The target is a nuclear transport factor 2 family protein from Bacillaceae: MKWKTTLGILFTSVFLLAACGNNDKADKSTPKTTEKQTETATSNNTVKTDKPSLKEVKNIPADEKKALLAVTNQYIKAFNEKNLDAYMATISKNPSSFKYEEEKAYTKKVFETMNIIMKPLKIAVIGYKTGNANVYLELKTIVTEKGEHAVRTTRQINTYQKEDGNWKLTSIMAMETK

The starting binder is an antibody Fv: VH: QVQLQESGAEVMKPGASVKISCKATGYNIKNHYIEWVKQRPGHGLEWIGEIYPRVDMAYYNEKFKGKATFTADTSSNTAYMQLSSLTSEDSAVYYCAREREFIDYWGQGTTLTVSS VL: DIELTQSPATLSVTPGDSVSLSCRASQSISNYLHWYQQKSHESPRLLIKYASTLDSGIPSRFSGSGSGTDFTLSINSVETEDFGMYFCQQNYGVTSTFGGGTKLEIK

Modelled complex:
Amino acid sequence: MKWKTTLGILFTSVFLLAACGNNDKADKSTPKTTEKQTETATSNNTVKTDKPSLKEVKNIPADEKKALLAVTNQYIKAFNEKNLDAYMATISKNPSSFKYEEEKAYTKKVFETMNIIMKPLKIAVIGYKTGNANVYLELKTIVTEKGEHAVRTTRQINTYQKEDGNWKLTSIMAMETK
Amino acid sequence: QVQLQESGAEVMKPGASVKISCKATGYNIKNHYIEWVKQRPGHGLEWIGEIYPRVDMAYYNEKFKGKATFTADTSSNTAYMQLSSLTSEDSAVYYCAREREFIDYWGQGTTLTVSS
Amino acid sequence: DIELTQSPATLSVTPGDSVSLSCRASQSISNYLHWYQQKSHESPRLLIKYASTLDSGIPSRFSGSGSGTDFTLSINSVETEDFGMYFCQQNYGVTSTFGGGTKLEIK
């Protein structure tokens, strides 16, 4: 299992569709059909692969930790409510791993075509320096399509950068599913 | 030695509100969901919903939206459920329970009686 | 909502009997089904998680099986302390639900 920078925030959730049997993920850019072949390639080095430290940092100012947890809450809550404006308000205007307008268009399409609910299982601030922070998330992701449910535990690191005094999401690293 | 200690039994009049507490010891409530479950004789166990105190994220059974409100105070390691506009149908035992992937610990239950 | 139907509603047995309790889901829930015991005047207690994994400290006479929609809790050689209510629960969907329960009582 290896960490990868994703092209957009929703790629972690979409990996669940490739594993959920007969789910029609219409017009998604994620290459779902190839992920099924990877289930046989697991080795011990996936357990031993380099991964970011997942320990919560101790020396973060209390007000900054509160602000990072608040923007992470808004990110999850707005996504679950399909509130595109509130969701995009958590996103940097100049993200480092995706383009703002492309993420907006992709997210709008996801909200229109899919029913996805994310439930956090763990949230930890794992990296902090002035103006830049990493937040680790474990998520129970529930995709419902045509009355069928697909459920995955997914893992990601949200990188936030401060813009005009507010934390904004600039990139996501997702754990490759097994 | 995880324990969930609920507040004591309540007797309430119709139309009132009540707040049931669930104090955790042996772990930090930030790290797990707190589930709320209703049990009436003849109706079994009924999931009301859950809160993730780390980010104050709550999920409600649609049946209880507008009836139940969850909060948590992480400094006191205590979760709360408020029930509003009480009726006789709200008379039940109310449990809090801990969950990450399954419920592993239950509170002792709070008996609520709503009578006119 | 995902409905869980437990059957039978009541089982009357003699200590030493072996029994099976059924839980059926209205749609596939994979193995996201958990079993709880509730003795008279007590809180529920986790018995089995993920359909078939015994919780720590649960006697081996309890076992669980099934996946998808049909699940079974089995008790091999019922003991006097086993009488009470048994509930299944699913946490697969957004809304968690419980079965109606099976009462295990002495004949």
């Amino acid at each position: 299992m290896k960490w990868k920078t994703t092209l957009g925030i929703l790629f972690t959730s979409v990996f669940l569709l490739a594993a959920c049997g007969n789910n029609d993920k219409a017009d998604k850019s994620t290459p779902k059909t190839t992920e099924k072949q990877t289930e046989t390639a697991t080795s011990n080095n996936t357990v031993k692969t380099d991964k970011p430290s997942l320990k919560e940092v101790k020396n973060i100012p209390a007000d900054e930790k509160k602000a990072l947890l608040a923007v992470t809450n808004q990110y999850i809550k707005a996504f679950n409510e399909k509130n595109l404006d509130a969701y995009m308000a958590t996103i940097s205007k100049n993200p480092s791993s995706f383009k703002y307008e492309e993420e907006k268009a992709y997210t709008k399409k996801v909200f229109e075509t899919m029913n996805i609910i994310m439930k956090p299982l763990k949230i930890a601030v794992i990296g902090y320096k002035t103006g830049n922070a990493n937040v680790y998330l474990e998520l129970k992701t529930i995709v419902t399509e045509k009355g069928e449910h697909a459920v995955r535990t997914t893992r990601q690191i949200n990188t936030y950068q401060k813009e005009d005094g507010n934390w904004k999401l600039t990139s996501i690293m997702a754990m490759e599913t097994k | 030695q995880v324990q969930l200690q609920e507040s004591g039994a309540e007797v309430m009049k119709p139309g009132a509100s009540v707040k049931i507490s669930c104090k955790a010891t042996g772990y930090n409530i930030k790290n797990h969901y707190i589930e709320w479950v209703k049990q009436r004789p003849g109706h079994g166990l009924e999931w009301i919903g859950e809160i993730y105190p780390r980010v104050d994220m709550a999920y409600y059974n649609e049946k209880f939206k507008g009836k139940a409100t969850f909060t948590a105070d992480t400094s006191s390691n205590t979760a709360y459920m408020q029930l509003s506009s009480l009726t006789s149908e709200d008379s039940a035992v109310y449990y809090c329970a801990r969950e990450r992937e399954f419920i592993d610990y239950w509170g002792q239950g709070t008996t609520l009686t709503v009578s006119s | 909502d995902i409905e869980l139907t437990q059957s039978p509603a009541t089982l009357s047995v003699t200590p030493g009997d072996s029994v099976s309790l059924s839980c059926r889901a209205s749609q596939s829930i994979s193995n996201y089904l958990h079993w709880y015991q509730q003795k008279s005047h007590e809180s529920p207690r986790l018995l089995i998680k993920y359909a078939s994994t015994l919780d720590s400290g649960i006697p081996s006479r309890f076992s669980g099986s099934g996946s998808g929609t049909d699940f079974t809790l089995s008790i091999n050689s019922v003991e006097t302390e086993d009488f009470g209510m048994y509930f299944c629960q699913q946490n697969y969907g957004v809304t968690s639900t419980f079965g109606g329960g099976t009462k295990l009582e002495i004949k």

The site spans a helical face (K65, L69, N73, I76), a strand running from I117 to I123, and a further strand region that includes E138, K140, I142, H149 and V151. Binder residues are marked HC for the heavy chain or LC for the light chain, and unmarked residues belong to the target. Numbering is sequential along each chain, with no antibody scheme applied.

All structures and outcomes here are predictions, with no measurements behind them. Each candidate is built from and compared with the reference, the best design so far.

## Candidate 1: Two tyrosines

The HC mutations are Y to S at position 33 and Y to A at position 59. HC Y33, in CDR-H1, rests on P120 and hydrogen-bonds to its backbone. HC Y59, in CDR-H2, lies against K119 and bonds to the M118 backbone.

The pair is predicted to be severely damaging, and no reliable binding pose emerges. Small side chains probably cannot replace both rings along the strand, though either loss could dominate.

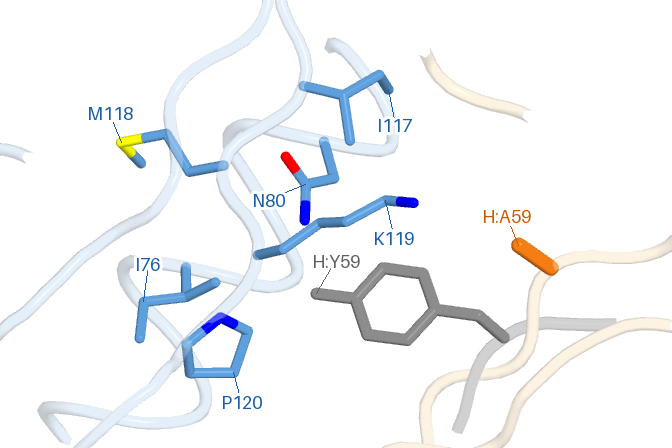
HC Y to A at position 59 is shown near M118, K119 and P120, with the old side chain gray, the new one orange and target residues blue. In every panel, a dashed line is a polar contact in that particular model; a bond that most other predictions lack is treated as absent in the text.

## Candidate 2: Neighbors in CDR-L3

The LC takes Y to I at position 92 and G to I at position 93. LC Y92 touches H149 and V151 and hydrogen-bonds to the H149 backbone, while LC G93 only grazes K119, K140 and I142.

This candidate is superior by the score and becomes the reference. LC I92 keeps both packing contacts without the hydrogen bond, and LC I93 joins it against H149. Extra nonpolar coverage may outweigh the lost bond.

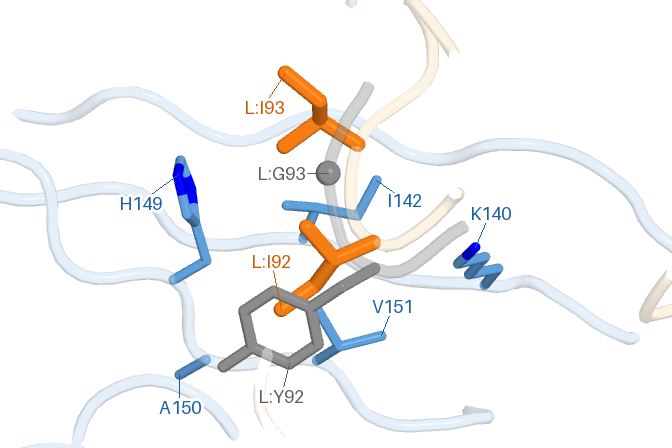
LC Y to I at position 92 and G to I at position 93 appear with K140, I142, H149 and V151.

## Candidate 3: Arginine and alanine in CDR-H2

The HC changes are R to L at position 54 and A to T at position 58. HC R54 forms a salt bridge with E56 and bonds to the I123 backbone, but sits near the positive K65. HC A58 has no stable contact.

The combination is predicted to be advantageous, and both mutations carry forward. HC L54 packs against L69 and I123, while HC T58 stays off the target. HC N31 now touches K122 and bonds to the I123 backbone. Leucine probably suits this hydrophobic patch and relieves repulsion from K65.

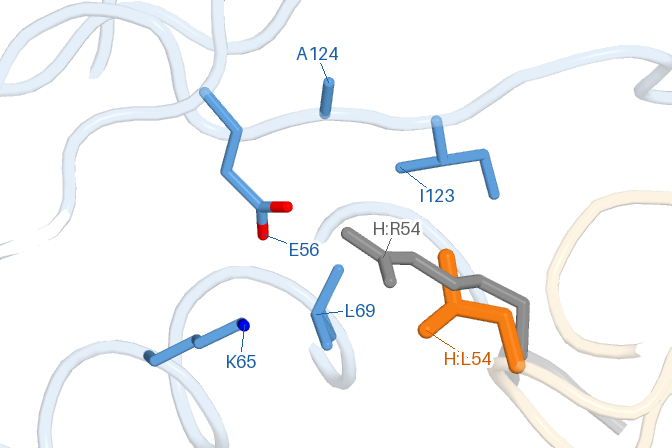
HC R to L at position 54 is drawn among E56, K65, L69 and I123.

## Candidate 4: A tyrosine on each chain

HC Y to R at position 59 accompanies LC Y to P at position 32, in CDR-L1. The old rings contact K119 and V151, respectively.

By the score, the result is inferior, so the reference stands. HC R59 still touches K119 but brings a like charge close, and LC P32 hardly reaches V151. Both repulsion and lost packing are plausible causes.

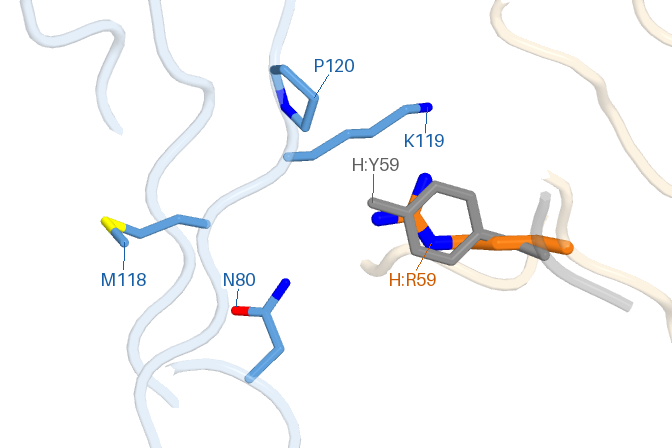
HC Y to R at position 59 is shown beside M118, K119 and P120.

## Candidate 5: CDR-H1 and CDR-H3

The HC receives Y to V at position 33 and E to I at position 101. HC Y33 lies against K119 and P120 and bonds to the P120 backbone. HC E101 makes no persistent target contact.

These mutations are predicted to be highly damaging and are dropped. The complex cannot be placed with confidence. Valine's shorter reach and missing hydroxyl may matter, although an effect on CDR-H3 is also possible.

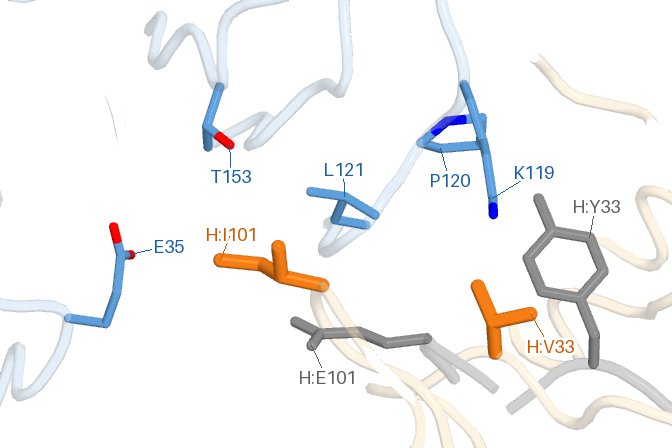
HC Y to V at position 33 and E to I at position 101 appear with K119, P120 and L121.

## Candidate 6: HC 59 and LC 29

Here HC Y to H at position 59 joins LC I to V at position 29. HC Y59 leans on K119, whereas LC I29 has no lasting contact with the target.

The pair is superior by the score, giving a new reference. HC H59 only brushes K119, and LC V29 remains out of contact. The contacts do not explain the gain.

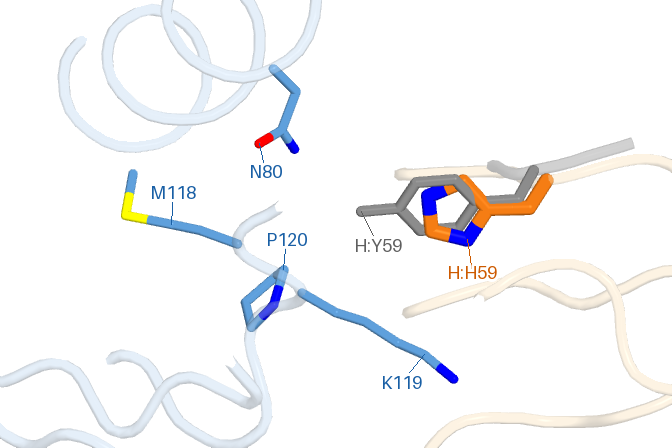
HC Y to H at position 59 is drawn with N80, M118, K119 and P120.

## Candidate 7: Beside the I123 backbone

The HC mutations are N to F at position 31 and Y to D at position 52. Both old residues hydrogen-bond to the I123 backbone. HC N31 also touches K122, and HC Y52 covers P120, L121 and I123.

This candidate is far inferior by the score and is set aside. No dependable pose is found. A short, charged aspartate is probably a poor substitute against nonpolar residues, and phenylalanine offers no side-chain hydrogen bond.

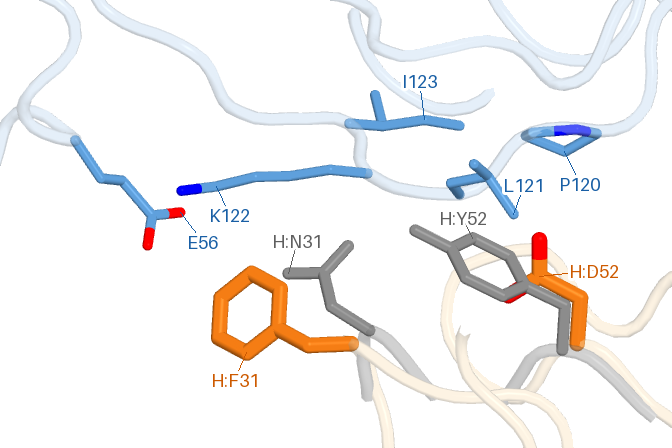
HC N to F at position 31 and Y to D at position 52 are laid onto the reference pose near P120, L121, K122 and I123.

## Candidate 8: Both third loops

HC R to Q at position 100 is paired with LC I to R at position 92. HC R100 forms a salt bridge with E138, and LC I92 sits against H149 and V151.

The changes are predicted to be damaging, and neither is kept. HC Q100 has no steady partner, while LC R92 touches V151 and bonds to the H149 backbone. Losing the salt bridge may contribute, as may the loss of the HC N31 contacts.

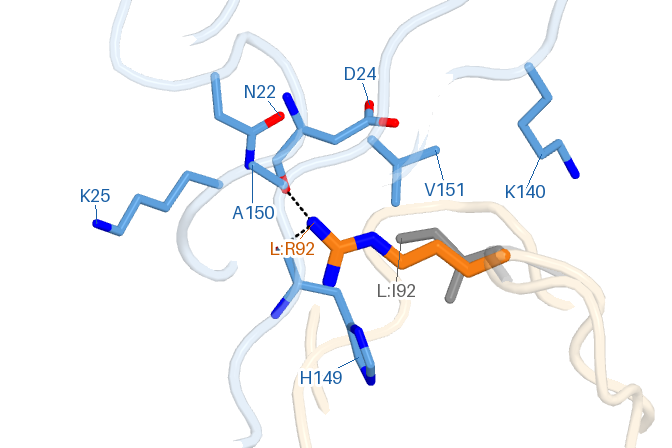
LC I to R at position 92 appears near K140, H149 and V151, with the old binder laid onto the new pose.

## Candidate 9: HC 31 and HC 52

The HC now takes N to I at position 31 and Y to M at position 52. Together, the old residues contact the strand from P120 to I123, each bonding to the I123 backbone.

The score places this candidate far below the reference, which stays. HC I31 merely skims L121, and HC M52 retains only P120. Hydrophobicity alone seems unable to replace the original shapes and hydrogen bonds.

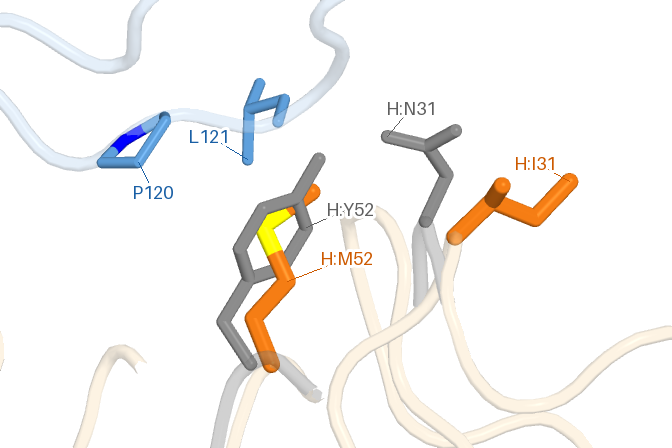
HC N to I at position 31 and Y to M at position 52 appear with P120 and L121, the old binder laid onto the new pose.

## Candidate 10: HC 52 and LC 32

The mutations are HC Y to G at position 52 and LC Y to F at position 32. HC Y52 spans P120, L121 and I123, while LC Y32 meets K140 and V151.

Together they are predicted to be strongly damaging and are discarded. HC G52 makes no stable contact, and LC F32 keeps only V151. HC N31 also leaves the strand, and HC L54 loses L69, suggesting that the HC Y52 ring helps position its neighbors.

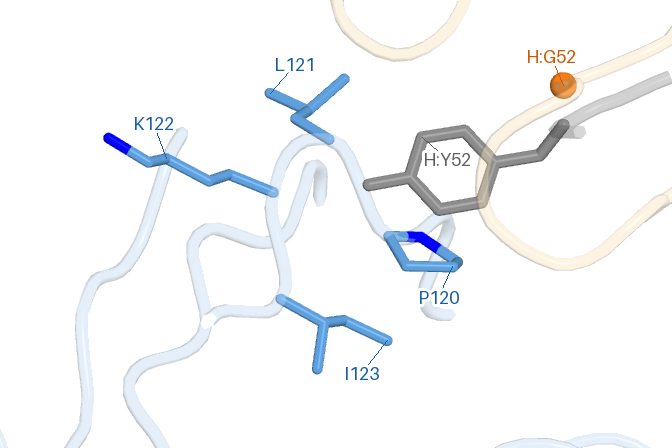
HC Y to G at position 52 is shown against P120, L121, K122 and I123.

## Candidate 11: HC 33 and HC 55

The HC changes are Y to N at position 33 and V to T at position 55. HC Y33 contacts K119 and P120, and HC V55 contacts N73 and I123.

The design is inferior by the score and is not retained. HC N33 preserves the hydrogen bond to the P120 backbone but loses the packing. HC T55 hydrogen-bonds to N73 but leaves I123. The added polar contacts apparently do not repay the lost packing.

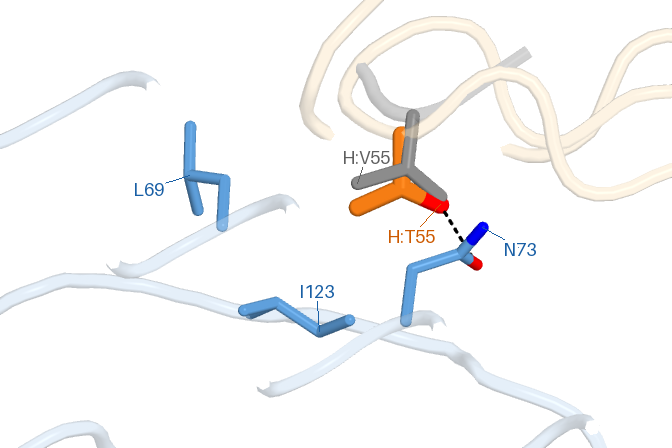
HC V to T at position 55 is drawn with L69, N73 and I123.

## Candidate 12: HC 54 and LC 28

HC L to I at position 54 comes with LC S to D at position 28. HC L54 nestles against L69 and I123, while LC S28 lightly touches E148 and H149.

The pair is predicted to be tolerated, about level with the reference, which remains in place. HC I54 keeps both partners, and LC D28 just grazes H149. The hydrophobic patch seems to accept either branched side chain.

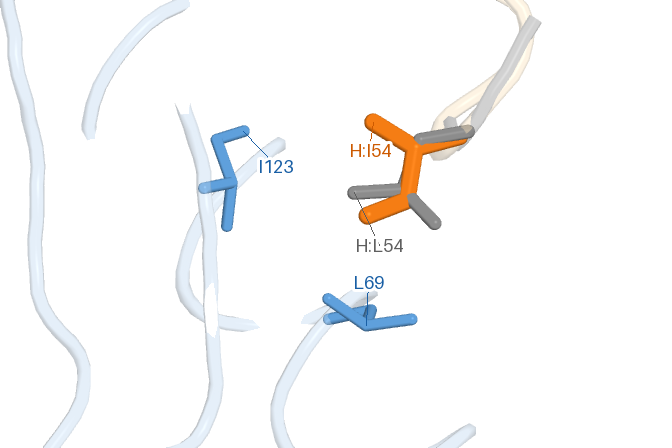
HC L to I at position 54 appears beside L69 and I123.

## Candidate 13: LC 91 and LC 93

The LC takes N to Y at position 91 and I to L at position 93. LC N91 hydrogen-bonds through its backbone to K140, and LC I93 rests on H149.

This combination is predicted to be damaging and goes no further. LC Y91 keeps the backbone bond and adds a hydrogen bond to K119. LC L93 contacts I142 and H149, and its backbone bonds to K140. However, HC N31 loses K122 and I123, so the local gains may come at the heavy chain's expense.

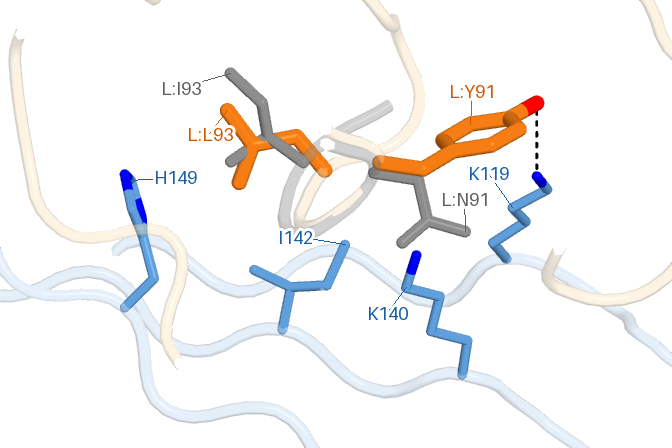
LC N to Y at position 91 and I to L at position 93 are shown with K119, K140, I142 and H149.

## Candidate 14: HC 52 and LC 27

HC Y to V at position 52 is combined with LC Q to L at position 27. HC Y52 packs along the strand and bonds to the I123 backbone. LC Q27 hydrogen-bonds to H149.

The candidate is greatly inferior by the score, leaving the reference unchanged. Its pose is too uncertain to interpret. Neither new side chain can hydrogen-bond, and valine probably covers too little of the strand.

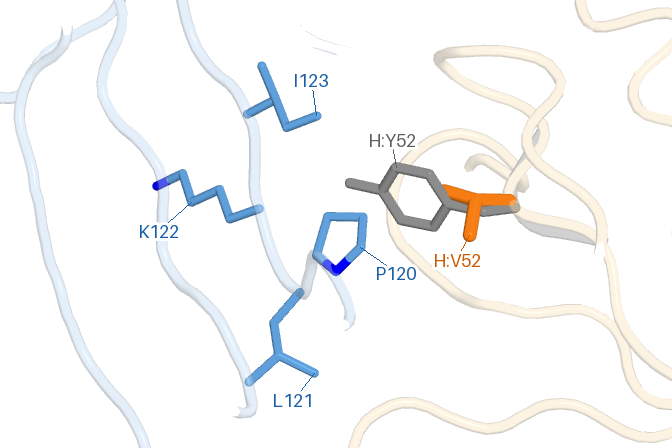
HC Y to V at position 52 is drawn near P120, L121, K122 and I123.

## Candidate 15: Two asparagines

The mutations are HC N to V at position 31 and LC N to E at position 91. HC N31 engages K122 and the I123 backbone, while the LC N91 backbone bonds to K140.

By the score this design is inferior, and it is dropped. LC E91 adds a salt bridge to K140, but HC V31 scarcely reaches L121. HC Y33 and HC Y52 also lose some packing. A looser fit along the strand probably outweighs the new charge pair.

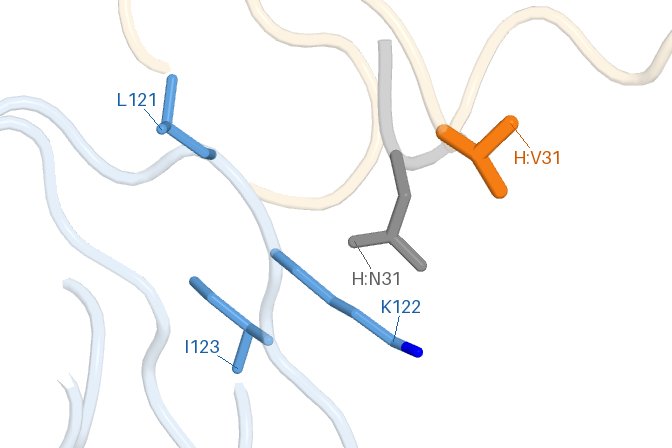
HC N to V at position 31 appears with L121, K122 and I123.

## Candidate 16: HC 33 and LC 94

HC Y to Q at position 33 accompanies LC V to L at position 94. HC Y33 covers K119 and P120, whereas LC V94 makes only glancing contact with I117 and I142.

The pair is predicted to be very damaging and is not adopted. HC Q33 hydrogen-bonds to K119 and the P120 backbone, and LC L94 meets I117 and K119. The ring's packing is gone, as are the HC N31 contacts. As with asparagine at HC position 33, hydrogen bonding alone appears insufficient.

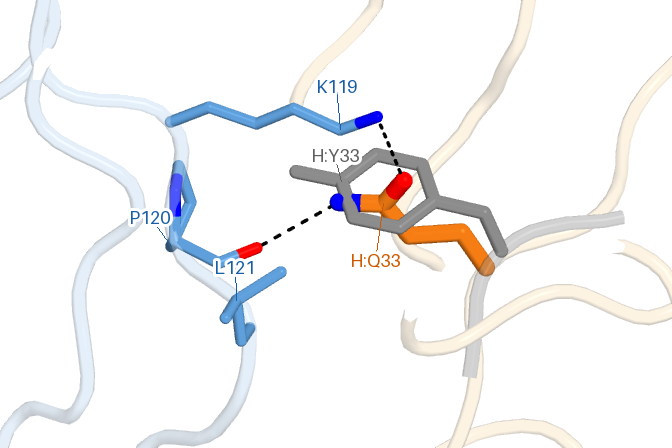
HC Y to Q at position 33 is shown beside K119, P120 and L121.

## Candidate 17: HC 57 and LC 91

Here HC M to A at position 57 joins LC N to K at position 91. HC M57 lies against I76 and P120, and LC N91 bonds through its backbone to K140.

The result is inferior by the score, so the reference holds. HC A57 only brushes N73. LC K91 keeps the backbone bond but places a positive charge near K119. Lost packing and repulsion may both contribute.

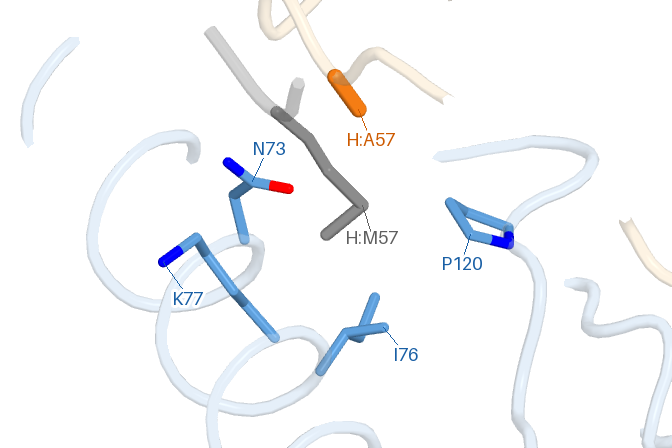
HC M to A at position 57 is drawn among N73, I76, K77 and P120.

## The resulting design

The best design overall is candidate 6: VH: QVQLQESGAEVMKPGASVKISCKATGYNIKNHYIEWVKQRPGHGLEWIGEIYPLVDMTHYNEKFKGKATFTADTSSNTAYMQLSSLTSEDSAVYYCAREREFIDYWGQGTTLTVSS VL: DIELTQSPATLSVTPGDSVSLSCRASQSVSNYLHWYQQKSHESPRLLIKYASTLDSGIPSRFSGSGSGTDFTLSINSVETEDFGMYFCQQNIIVTSTFGGGTKLEIK

It combines the mutations of candidates 2, 3 and 6, giving HC L54, HC T58, HC H59, LC V29, LC I92 and LC I93. It is far superior to the start by the score, and its interface is predicted with confidence.

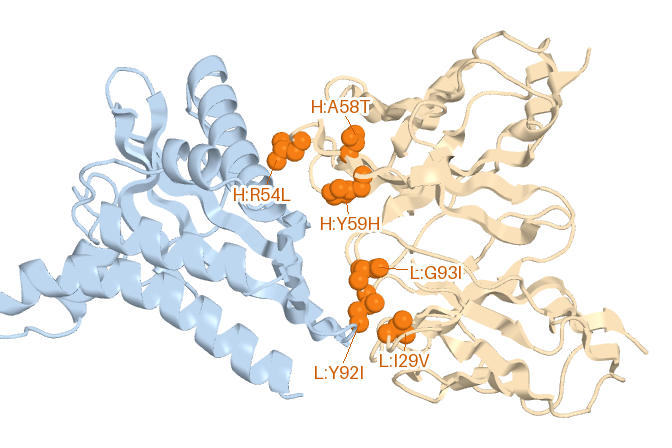
The whole final complex shows the target in pale blue and the binder in pale orange, with side chains that differ from the start as orange spheres.

## What this target wants

The predictions favor a binder that combines packing with hydrogen bonds to the target backbone along K119 to I123. HC Y33 and HC Y52 appear central, supported by the small polar HC N31. Every candidate that replaces one of them falls behind, although paired mutations leave each residue's share uncertain.

Around that strand, the predictions favor nonpolar side chains: leucine or isoleucine at HC position 54 against L69 and I123, HC V55 beside it, HC M57 reaching I76 and P120, and LC I92 and LC I93 over the H149 and V151 patch. They also favor keeping the LC Y32 ring and LC N91 near K140. Charges are complementary in the modelled complex, with HC E50 and HC E99 facing K119 and HC R100 facing E138.

The predictions argue against adding positive charge near K119 or K65, removing the rings at HC positions 33 and 52, and gaining a hydrogen bond or salt bridge at the cost of contact with the central strand.